The target was a bacterial toxin with this sequence: MTKQMINYVTVPEFDKDFKTLSKKFRTLEKDFGHMKKYTIETFYEKGVPTTAFVPIEGFCGENYTSNKMRKFSCQSLKGRGSASGIRVIFIWEEETRKITFIEIYFKADQANENKERLQKFIKENFG

The starting binder was a nanobody, numbered sequentially along its chain: QVQLQESGGGLVQAGGSLRLSCAASGYTVSNLYTGWYRQAPGKEREFVAAIIGGGYTKYADSVKGRFTISRDNAKNTVYLQMNSLKPEDTAVYYCAAIDYGENPEIYWGQGTQVTVSS

Folding the sequences together gives this model.
């Protein structure tokens, strides 16, 4: 029986965020891959409950959820573990098993996600 | 303190139905996450269904179309309606809740046995 893999995509604004933060946190690319494998895939593939990310109230619909990753381990921020302060905003689409990364930020630089960016994506893709 | 109490398990013939209940105290089921999991003898605990946020629901492929998760906020209770039961559904069923406060934690009920005879 063929298991359907999660399809990961990014928006251009996320790619900019990621490039900027990677200059500050040199391990970010490896840490991001680790987060996908051990947090996102563990939840969506195996159903193991997690406190690492939460749905964003008001930004979920019939076949998608918007989510904020709050526990992200960053090796460049040693001594903080999953309380690194790195935040990732992503959308899960159930029917296509697609995750779209919308935003990544460091909490010390920005207290909360850019809801206009999230609202724009939702309007353009889900109506 | 968060406490979860499952009920509604039992013995049922293949093709039959059961309704499981998860009554919560110290936790409001209209919060972000309440889910059902199951564990069969000799197997790992597996996801069955969840209800999230404003009513988004998710189901394991093996139960989609047969099981329905719902909640009654007035009774602070989440339900799992299980129809067209198969012997493969035999397991202990657990309710789980996630408190997304300052120190997020996962809470588990003690489980209720469901046995489906052929």
């Amino acid at each position: 029986m063929t298991k359907q893999m999660i399809n990961y995509v990014t928006v251009p604004e996320f790619d900019k965020d990621f490039k900027t933060l990677s200059k500050k946190f040199r391990t970010l690319e490896k840490d991001f891959g680790h987060m996908k494998k051990y947090t996102i895939e563990t939840f969506y593939e195996k159903g193991v409950p997690t406190t690492a990310f939460v749905p964003i109230e008001g930004f979920c619909g019939e076949n998608y959820t918007s989510n904020k990753m709050r526990k992200f381990s960053c090796q460049s921020l040693k001594g903080r573990g999953s309380a690194s302060g790195i935040r990732v905003i992503f959308i899960w689409e159930e029917e296509t098993r697609k995750i779209t990364f919308i935003e990544i930020y460091f909490k010390a630089d920005q207290a909360n996600e850019n809801k206009e960016r999230l609202q724009k994506f939702i309007k353009e893709n889900f109506g | 303190q968060v406490q979860l109490q499952e009920s509604g398990g039992g013995l049922v013939q293949a093709g039959g139905s059961l309704r499981l209940s998860c009554a919560a105290s110290g936790y409001t089921v209209s919060n972000l996450y309440t889910g059902w999991y199951r564990q069969a003898p000799g197997k790992e605990r597996e996801f069955v269904a969840a209800i999230i946020g404003g009513g988004y629901t998710k189901y394991a492929d093996s139960v989609k179309g047969r099981f329905t998760i719902s909640r009654d906020n007035a009774k602070n209770t989440v339900y799992l309606q299980m129809n067209s039961l198969k012997p493969e559904d035999t397991a202990v069923y657990y309710c789980a809740a996630i408190d997304y406060g300052e120190n997020p934690e996962i809470y588990w009920g003690q489980g209720t046995q469901v046995t489906v005879s052929s």

All structures and binding changes were computed predictions, not laboratory measurements.

## Variant 1: Lys58Arg/Glu105Ala

The Lys58Arg/Glu105Ala form was predicted to grip the target more tightly than the starting binder. In CDR2, Lys58 had formed a salt bridge with target Glu94, close to the like-charged target Arg97. Arg58 instead packed against target Tyr44 and Glu94 and hydrogen-bonded to the Tyr44 backbone, plausibly helped by its broad guanidinium group. Position 105 in CDR3 only grazed target Thr51 either way. Both substitutions were kept.

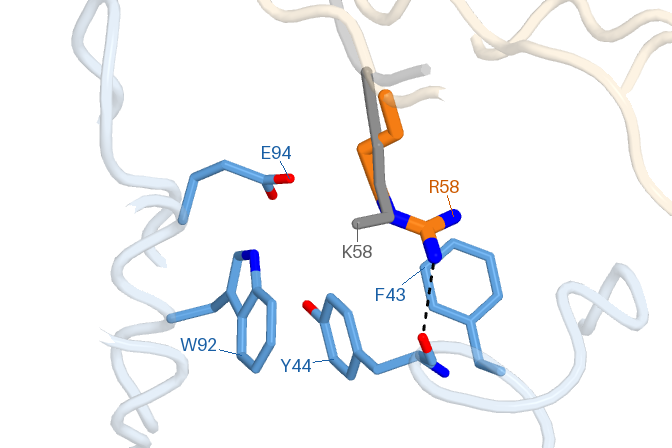
Lys58Arg near target Tyr44 and Glu94, with the old side chain gray, the new one orange and target residues blue. Here and below, any dashes link polar atoms that lie close in one sampled model; the text counts only contacts that most of the models share.

## Variant 2: Tyr56Trp

Here Tyr56Trp lowered predicted binding. Tyr56 in CDR2 had hydrogen-bonded to target Trp92 and Glu94. Tryptophan packed against both and target Thr65, but lost those bonds and the contact with target Asn63. The larger ring may have fitted poorly, and it was discarded.

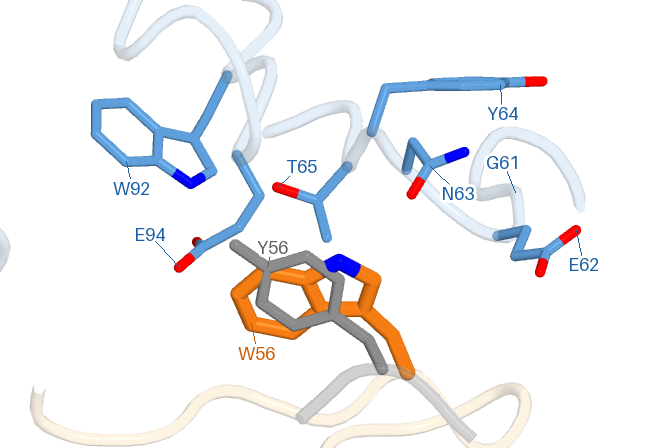
Tyr56Trp near target Asn63, Thr65, Trp92 and Glu94.

## Variant 3: Tyr56Ile/Ile98Val

According to the model, Tyr56Ile/Ile98Val increased binding. Ile56 also gave up the tyrosine's hydrogen bonds, packing against target Glu62, Asn63, Tyr64 and Glu94, so those bonds appeared dispensable. In CDR3, position 98 moved its contact from target Pro49 to Thr51. The pair was carried forward, with neither tested alone.

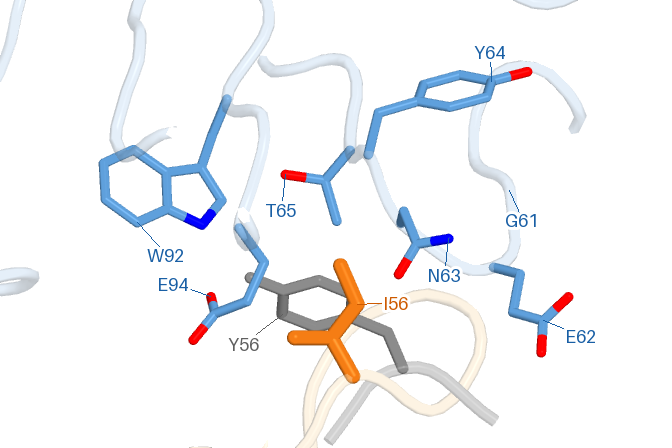
Tyr56Ile near target Glu62, Asn63, Tyr64 and Glu94.

## Variant 4: Arg58Tyr/Pro104His

With Arg58Tyr/Pro104His introduced, predicted affinity fell sharply, and the model could not place the binder reliably. In the best design so far, Arg58 bonded to the backbone of target Tyr44 and formed a salt bridge with target Glu94, while Pro104 in CDR3 rested on target Thr51. Tyrosine could not supply arginine's charge, although either substitution might have been responsible. Both were dropped.

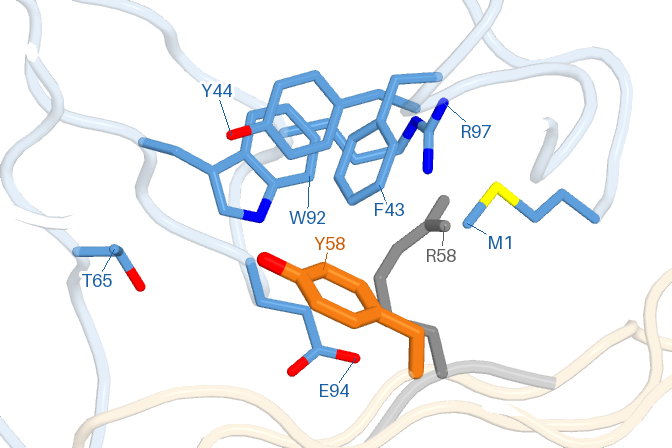
Arg58Tyr with target Tyr44, Glu94 and Arg97.

## Variant 5: Leu32Ser/Pro104Asp

For Leu32Ser/Pro104Asp, predicted binding was essentially flat. Position 32 in CDR1 made no stable contact with either side chain. Asp104 stayed against target Thr51 and added salt bridges to target Arg70 and Lys71, whose benefit may have been offset by the cost of desolvating the charges. The variant was not adopted.

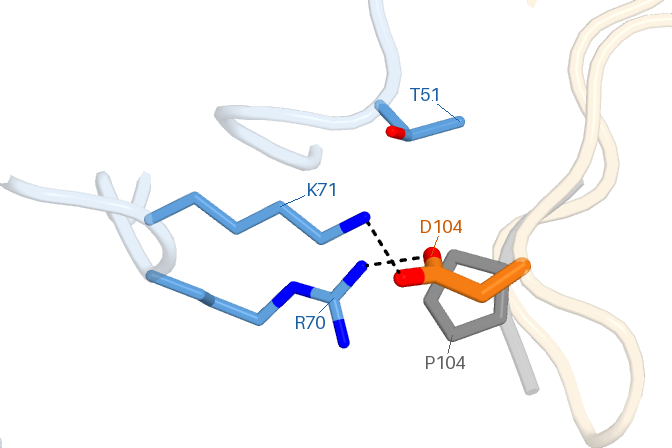
Pro104Asp near target Thr51, Arg70 and Lys71.

## Variant 6: Gly54Gln/Pro104Ala

When Gly54Gln/Pro104Ala was introduced, the modelled complex was weaker. In CDR2, Gln54 packed against target Cys60 and hydrogen-bonded to its backbone, where glycine had hardly reached. Ala104 kept the contact with target Thr51. These contacts did not explain the decline, and the pair was discarded.

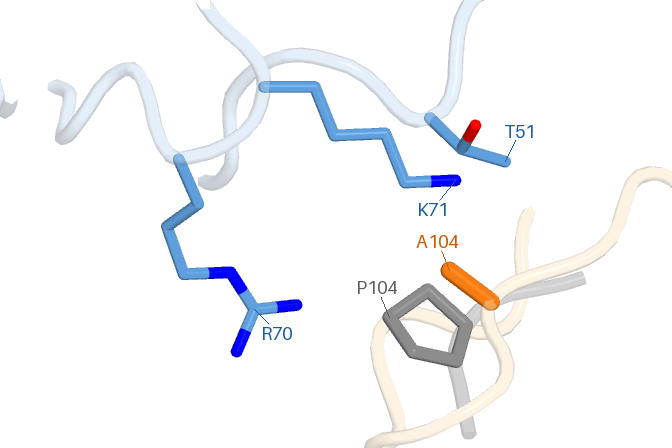
Pro104Ala near target Thr51, Arg70 and Lys71.

## Variant 7: Arg58Phe/Pro104Ser

The Arg58Phe/Pro104Ser form was predicted to grip the target far less tightly and was dropped. No dependable binding arrangement emerged. Phenylalanine could reproduce neither the hydrogen bond from Arg58 to target Tyr44 nor its salt bridge to target Glu94. Because position 104 had tolerated aspartate, losing arginine was the likelier cause here and in variant 4.

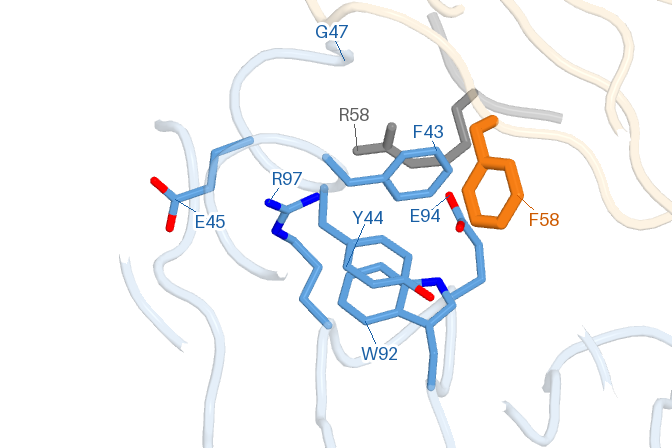
Arg58Phe with target Tyr44, Glu94 and Arg97.

## Variant 8: Leu32Ser/Gly53Tyr/Ala96Val/Ile106Val

Here Leu32Ser/Gly53Tyr/Ala96Val/Ile106Val raised predicted binding. In CDR2, Tyr53 packed against target Pro55 and Cys60, where glycine had offered no side chain. Ser32 made no stable contact. In CDR3, Val96 brushed target Pro49, and Val106 lost most of the isoleucine's packing on target Pro49, Thr50 and Thr51. Meanwhile, binder Tyr33 in CDR1 gained packing on target Gly47 and Pro49 and replaced framework Tyr37 in bonding to the Gly47 backbone. All four substitutions were kept, their separate contributions unresolved.

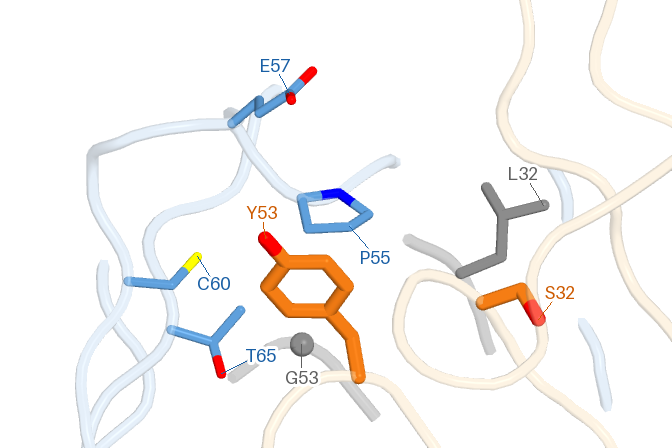
Gly53Tyr and Leu32Ser, with target Pro55 and Cys60.

## Variant 9: Tyr53Gly

According to the model, Tyr53Gly greatly decreased binding. Glycine only skimmed target Pro55 and Thr65 and lost the contact with target Cys60. Binder Tyr37 regained backbone hydrogen bonds to the target, but binder Tyr33 and Arg58 stopped packing against target Gly47. This single reversion isolated Tyr53 as important, probably for covering the nonpolar Pro55 and Cys60, and the tyrosine stayed.

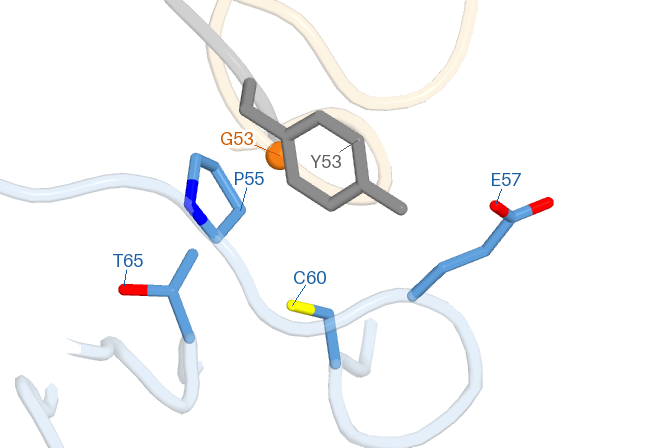
Tyr53Gly near target Pro55, Cys60 and Thr65.

## Variant 10: Tyr53Leu/Ile56Tyr/Glu102Pro/Pro104Asp

With Tyr53Leu/Ile56Tyr/Glu102Pro/Pro104Asp introduced, predicted affinity fell. Leu53 kept target Pro55 but traded Cys60 for Glu57, while Tyr56 left target Glu94 to bond to the Cys60 backbone. In CDR3, Pro102 lost a marginal contact with target Arg70, and Asp104 exchanged packing on target Thr51 and Val54 for salt bridges to Arg70 and Lys71. The binder shifted, and its Tyr33 lost hold of target Gly47 and Pro49. No single cause could be assigned, and the set was dropped.

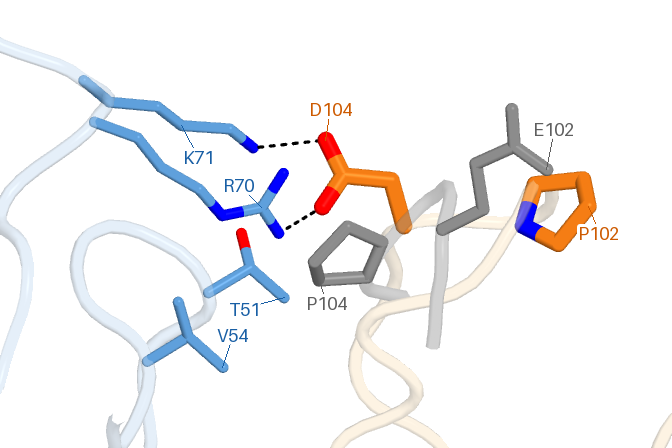
Pro104Asp and Glu102Pro, with target Thr51, Val54, Arg70 and Lys71.

## Variant 11: Tyr53Gln

For Tyr53Gln, predicted binding was down. Glutamine still packed against target Pro55 but not Cys60. A flexible polar side chain apparently covered this patch less well than the ring, so Tyr53 was retained.

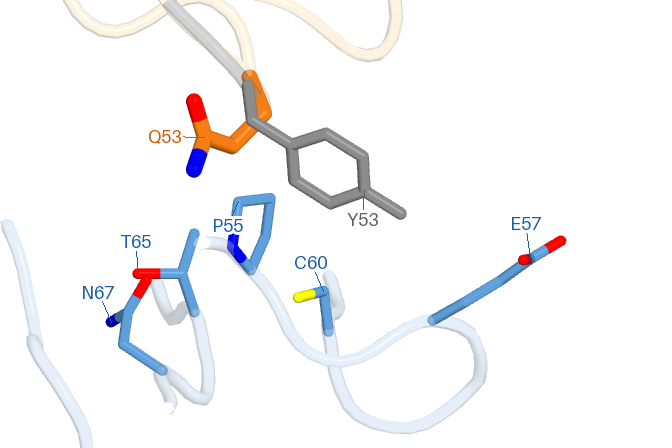
Tyr53Gln near target Pro55 and Cys60.

## Variant 12: Tyr33Val/Tyr100Lys

When Tyr33Val/Tyr100Lys was introduced, the modelled complex was much weaker, with no reliable placement of the binder. Tyr33 had packed against target Phe43, Gly47, Val48 and Pro49, and Tyr100 in CDR3 against target Val54 and Pro55. A short side chain and a charged one were probably poor replacements on these largely nonpolar surfaces. Neither was kept.

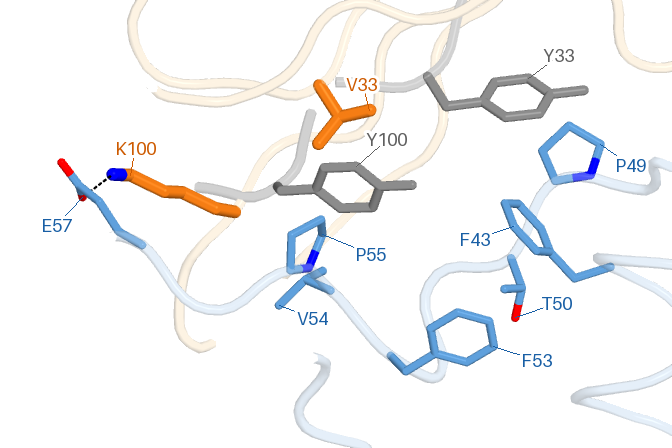
Tyr100Lys and Tyr33Val, with target Phe43, Pro49, Val54 and Pro55.

## Variant 13: Gly54Arg/Tyr100Phe

The Gly54Arg/Tyr100Phe form was predicted to grip the target less tightly. Arg54 gained packing and a backbone hydrogen bond at target Gly61, and Phe100 preserved the packing on target Val54 and Pro55, so the contacts offered no explanation. As in variant 6, replacing glycine may have constrained CDR2, though that change was not isolated. The pair was discarded.

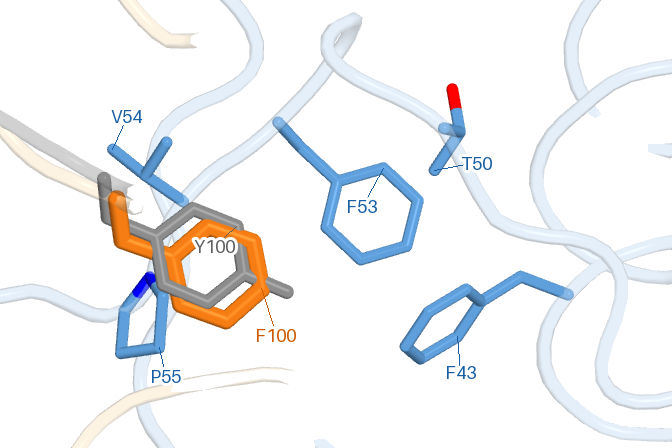
Tyr100Phe near target Val54 and Pro55.

## Variant 14: Ile56Gly

Here Ile56Gly raised predicted binding. Isoleucine had by then packed only against target Glu94, which glycine scarcely touched, and binder Ile52 in CDR2 gained packing on target Tyr44. Removing bulk beside a charged residue may have let the loop settle, consistent with the decline seen with tryptophan. Gly56 was carried forward.

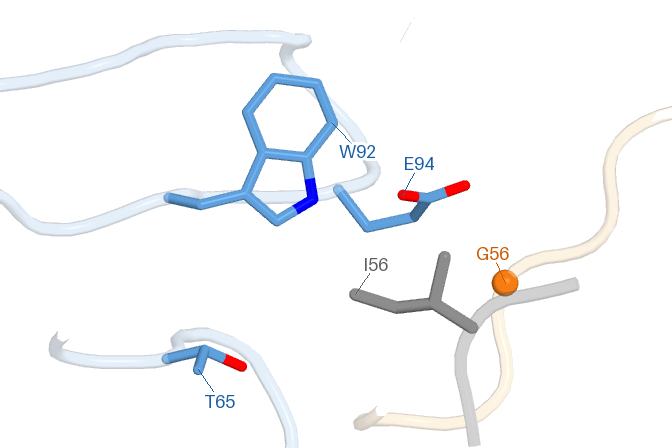
Ile56Gly near target Thr65, Trp92 and Glu94.

## Variant 15: Tyr33Val/Thr57His

According to the model, Tyr33Val/Thr57His greatly decreased binding. Val33 lost the packing on target Phe43, Gly47 and Pro49 and the hydrogen bond to the Gly47 backbone. Binder Ile52 and Arg58 also lost packing contacts. Position 57 in CDR2 remained at the fringe of target Glu94, making the missing tyrosine the likelier cause. Both substitutions were dropped.

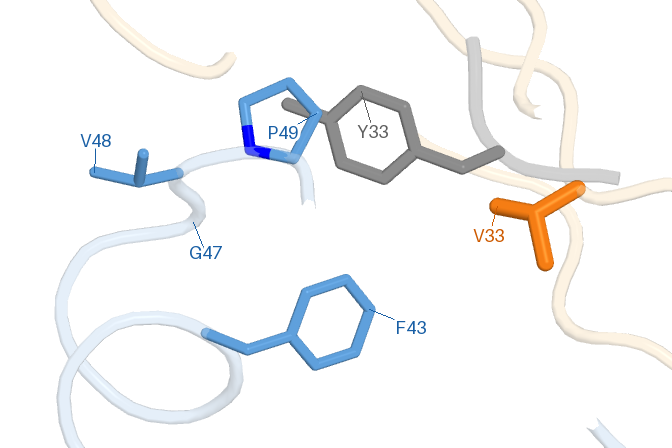
Tyr33Val near target Phe43, Gly47 and Pro49.

## Variant 16: Tyr33Trp/Ala105Pro

With Tyr33Trp/Ala105Pro introduced, predicted affinity fell steeply. Trp33 kept the backbone hydrogen bond to target Gly47 and the packing on Phe43 and Pro49, but no longer packed against Gly47. Pro105 lost a faint contact with target Thr51, and binder Val98 came away from target Pro49. An oversized ring or a proline-distorted CDR3 could have been responsible. The variant was not adopted.

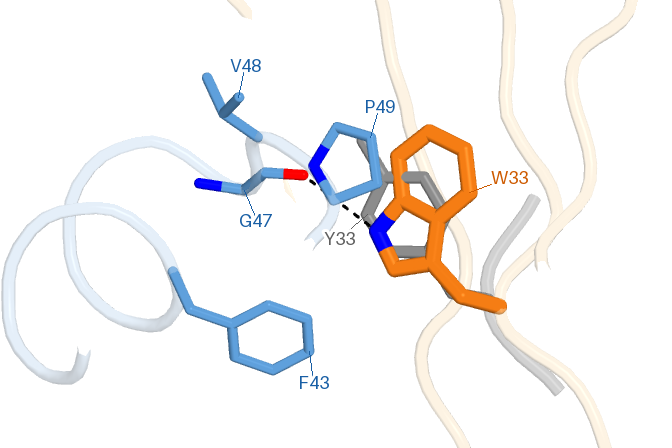
Tyr33Trp near target Phe43, Gly47 and Pro49.

## Variant 17: Ala105Asn

For Ala105Asn, predicted binding was roughly flat. Asparagine, like alanine, only grazed target Thr51, suggesting that this side chain contributed little directly. Ala105 remained.

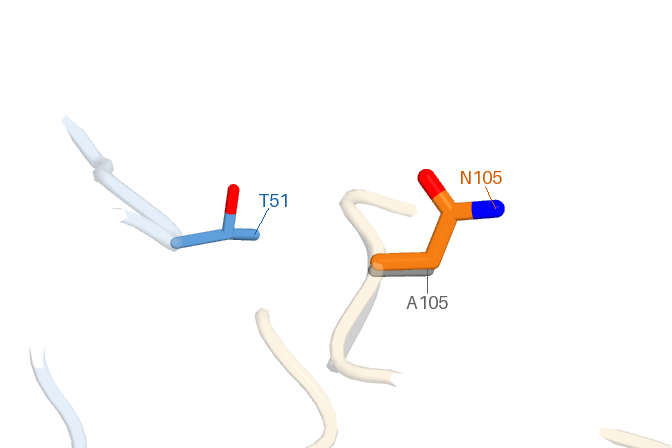
Ala105Asn near target Thr51.

## Variant 18: Tyr53Phe/Val98Gly

When Tyr53Phe/Val98Gly was introduced, the modelled complex was much weaker. The binder's Phe53 kept target Pro55 but moved from target Cys60 and Thr65 to target Phe43 and Phe53. Gly98 lost the valine's packing on target Pro49. New hydrogen bonds elsewhere did not compensate. The repositioned ring, a gap at position 98 or both may have been responsible, and the pair was discarded.

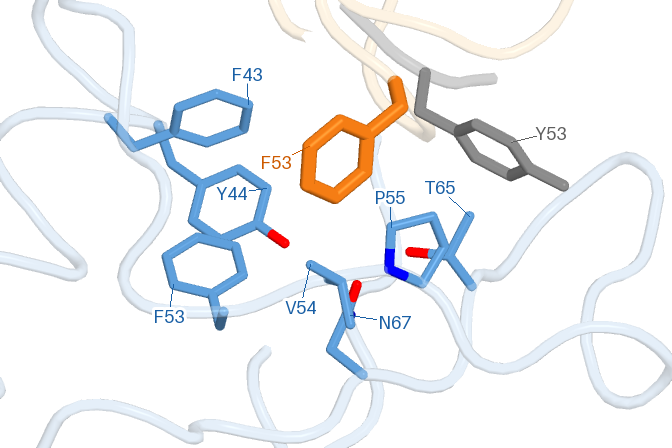
Tyr53Phe near target Phe43, Phe53, Pro55 and Thr65.

## Final design

Variant 14 was the best overall, with a confidently modelled interface and far stronger predicted binding than the starting nanobody. It carried Leu32Ser/Gly53Tyr/Tyr56Gly/Lys58Arg/Ala96Val/Ile98Val/Glu105Ala/Ile106Val.

Its sequence was: QVQLQESGGGLVQAGGSLRLSCAASGYTVSNSYTGWYRQAPGKEREFVAAIIYGGGTRYADSVKGRFTISRDNAKNTVYLQMNSLKPEDTAVYYCVAVDYGENPAVYWGQGTQVTVSS

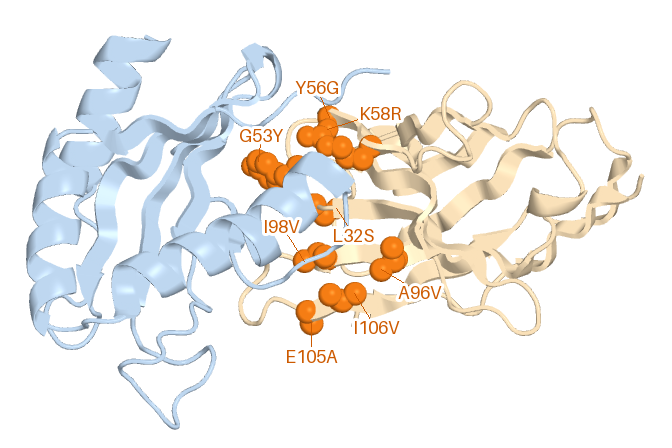
The final complex, with the target pale blue, the binder pale orange and the side chains that differ from the start as orange spheres.

## What the predictions favored

The predictions favored binder tyrosines on the target's largely nonpolar surfaces: Tyr33 against Phe43, Gly47 and Pro49, Tyr53 against Pro55, Cys60 and Thr65, and Tyr100 against Val54 and Pro55. Of these, only Tyr53 was tested alone. They also favored arginine at binder position 58, linking the backbone of target Tyr44 to Glu94, and glycine at 56. Binder Tyr37, Phe47 and Val98 added hydrophobic packing along target Lys46 to Pro49, with binder Ile52 on target Phe43 and Tyr44 and binder Pro104 on target Thr51 and Val54.

The predictions argued against replacing binder Tyr33 or Tyr53, adding bulk at 56 and, less directly, placing aromatics at 58, long side chains at 54 or glycine at 98. Salt bridges to target Arg70 and Lys71 brought no evident gain, and added polar contacts did not make up for lost packing.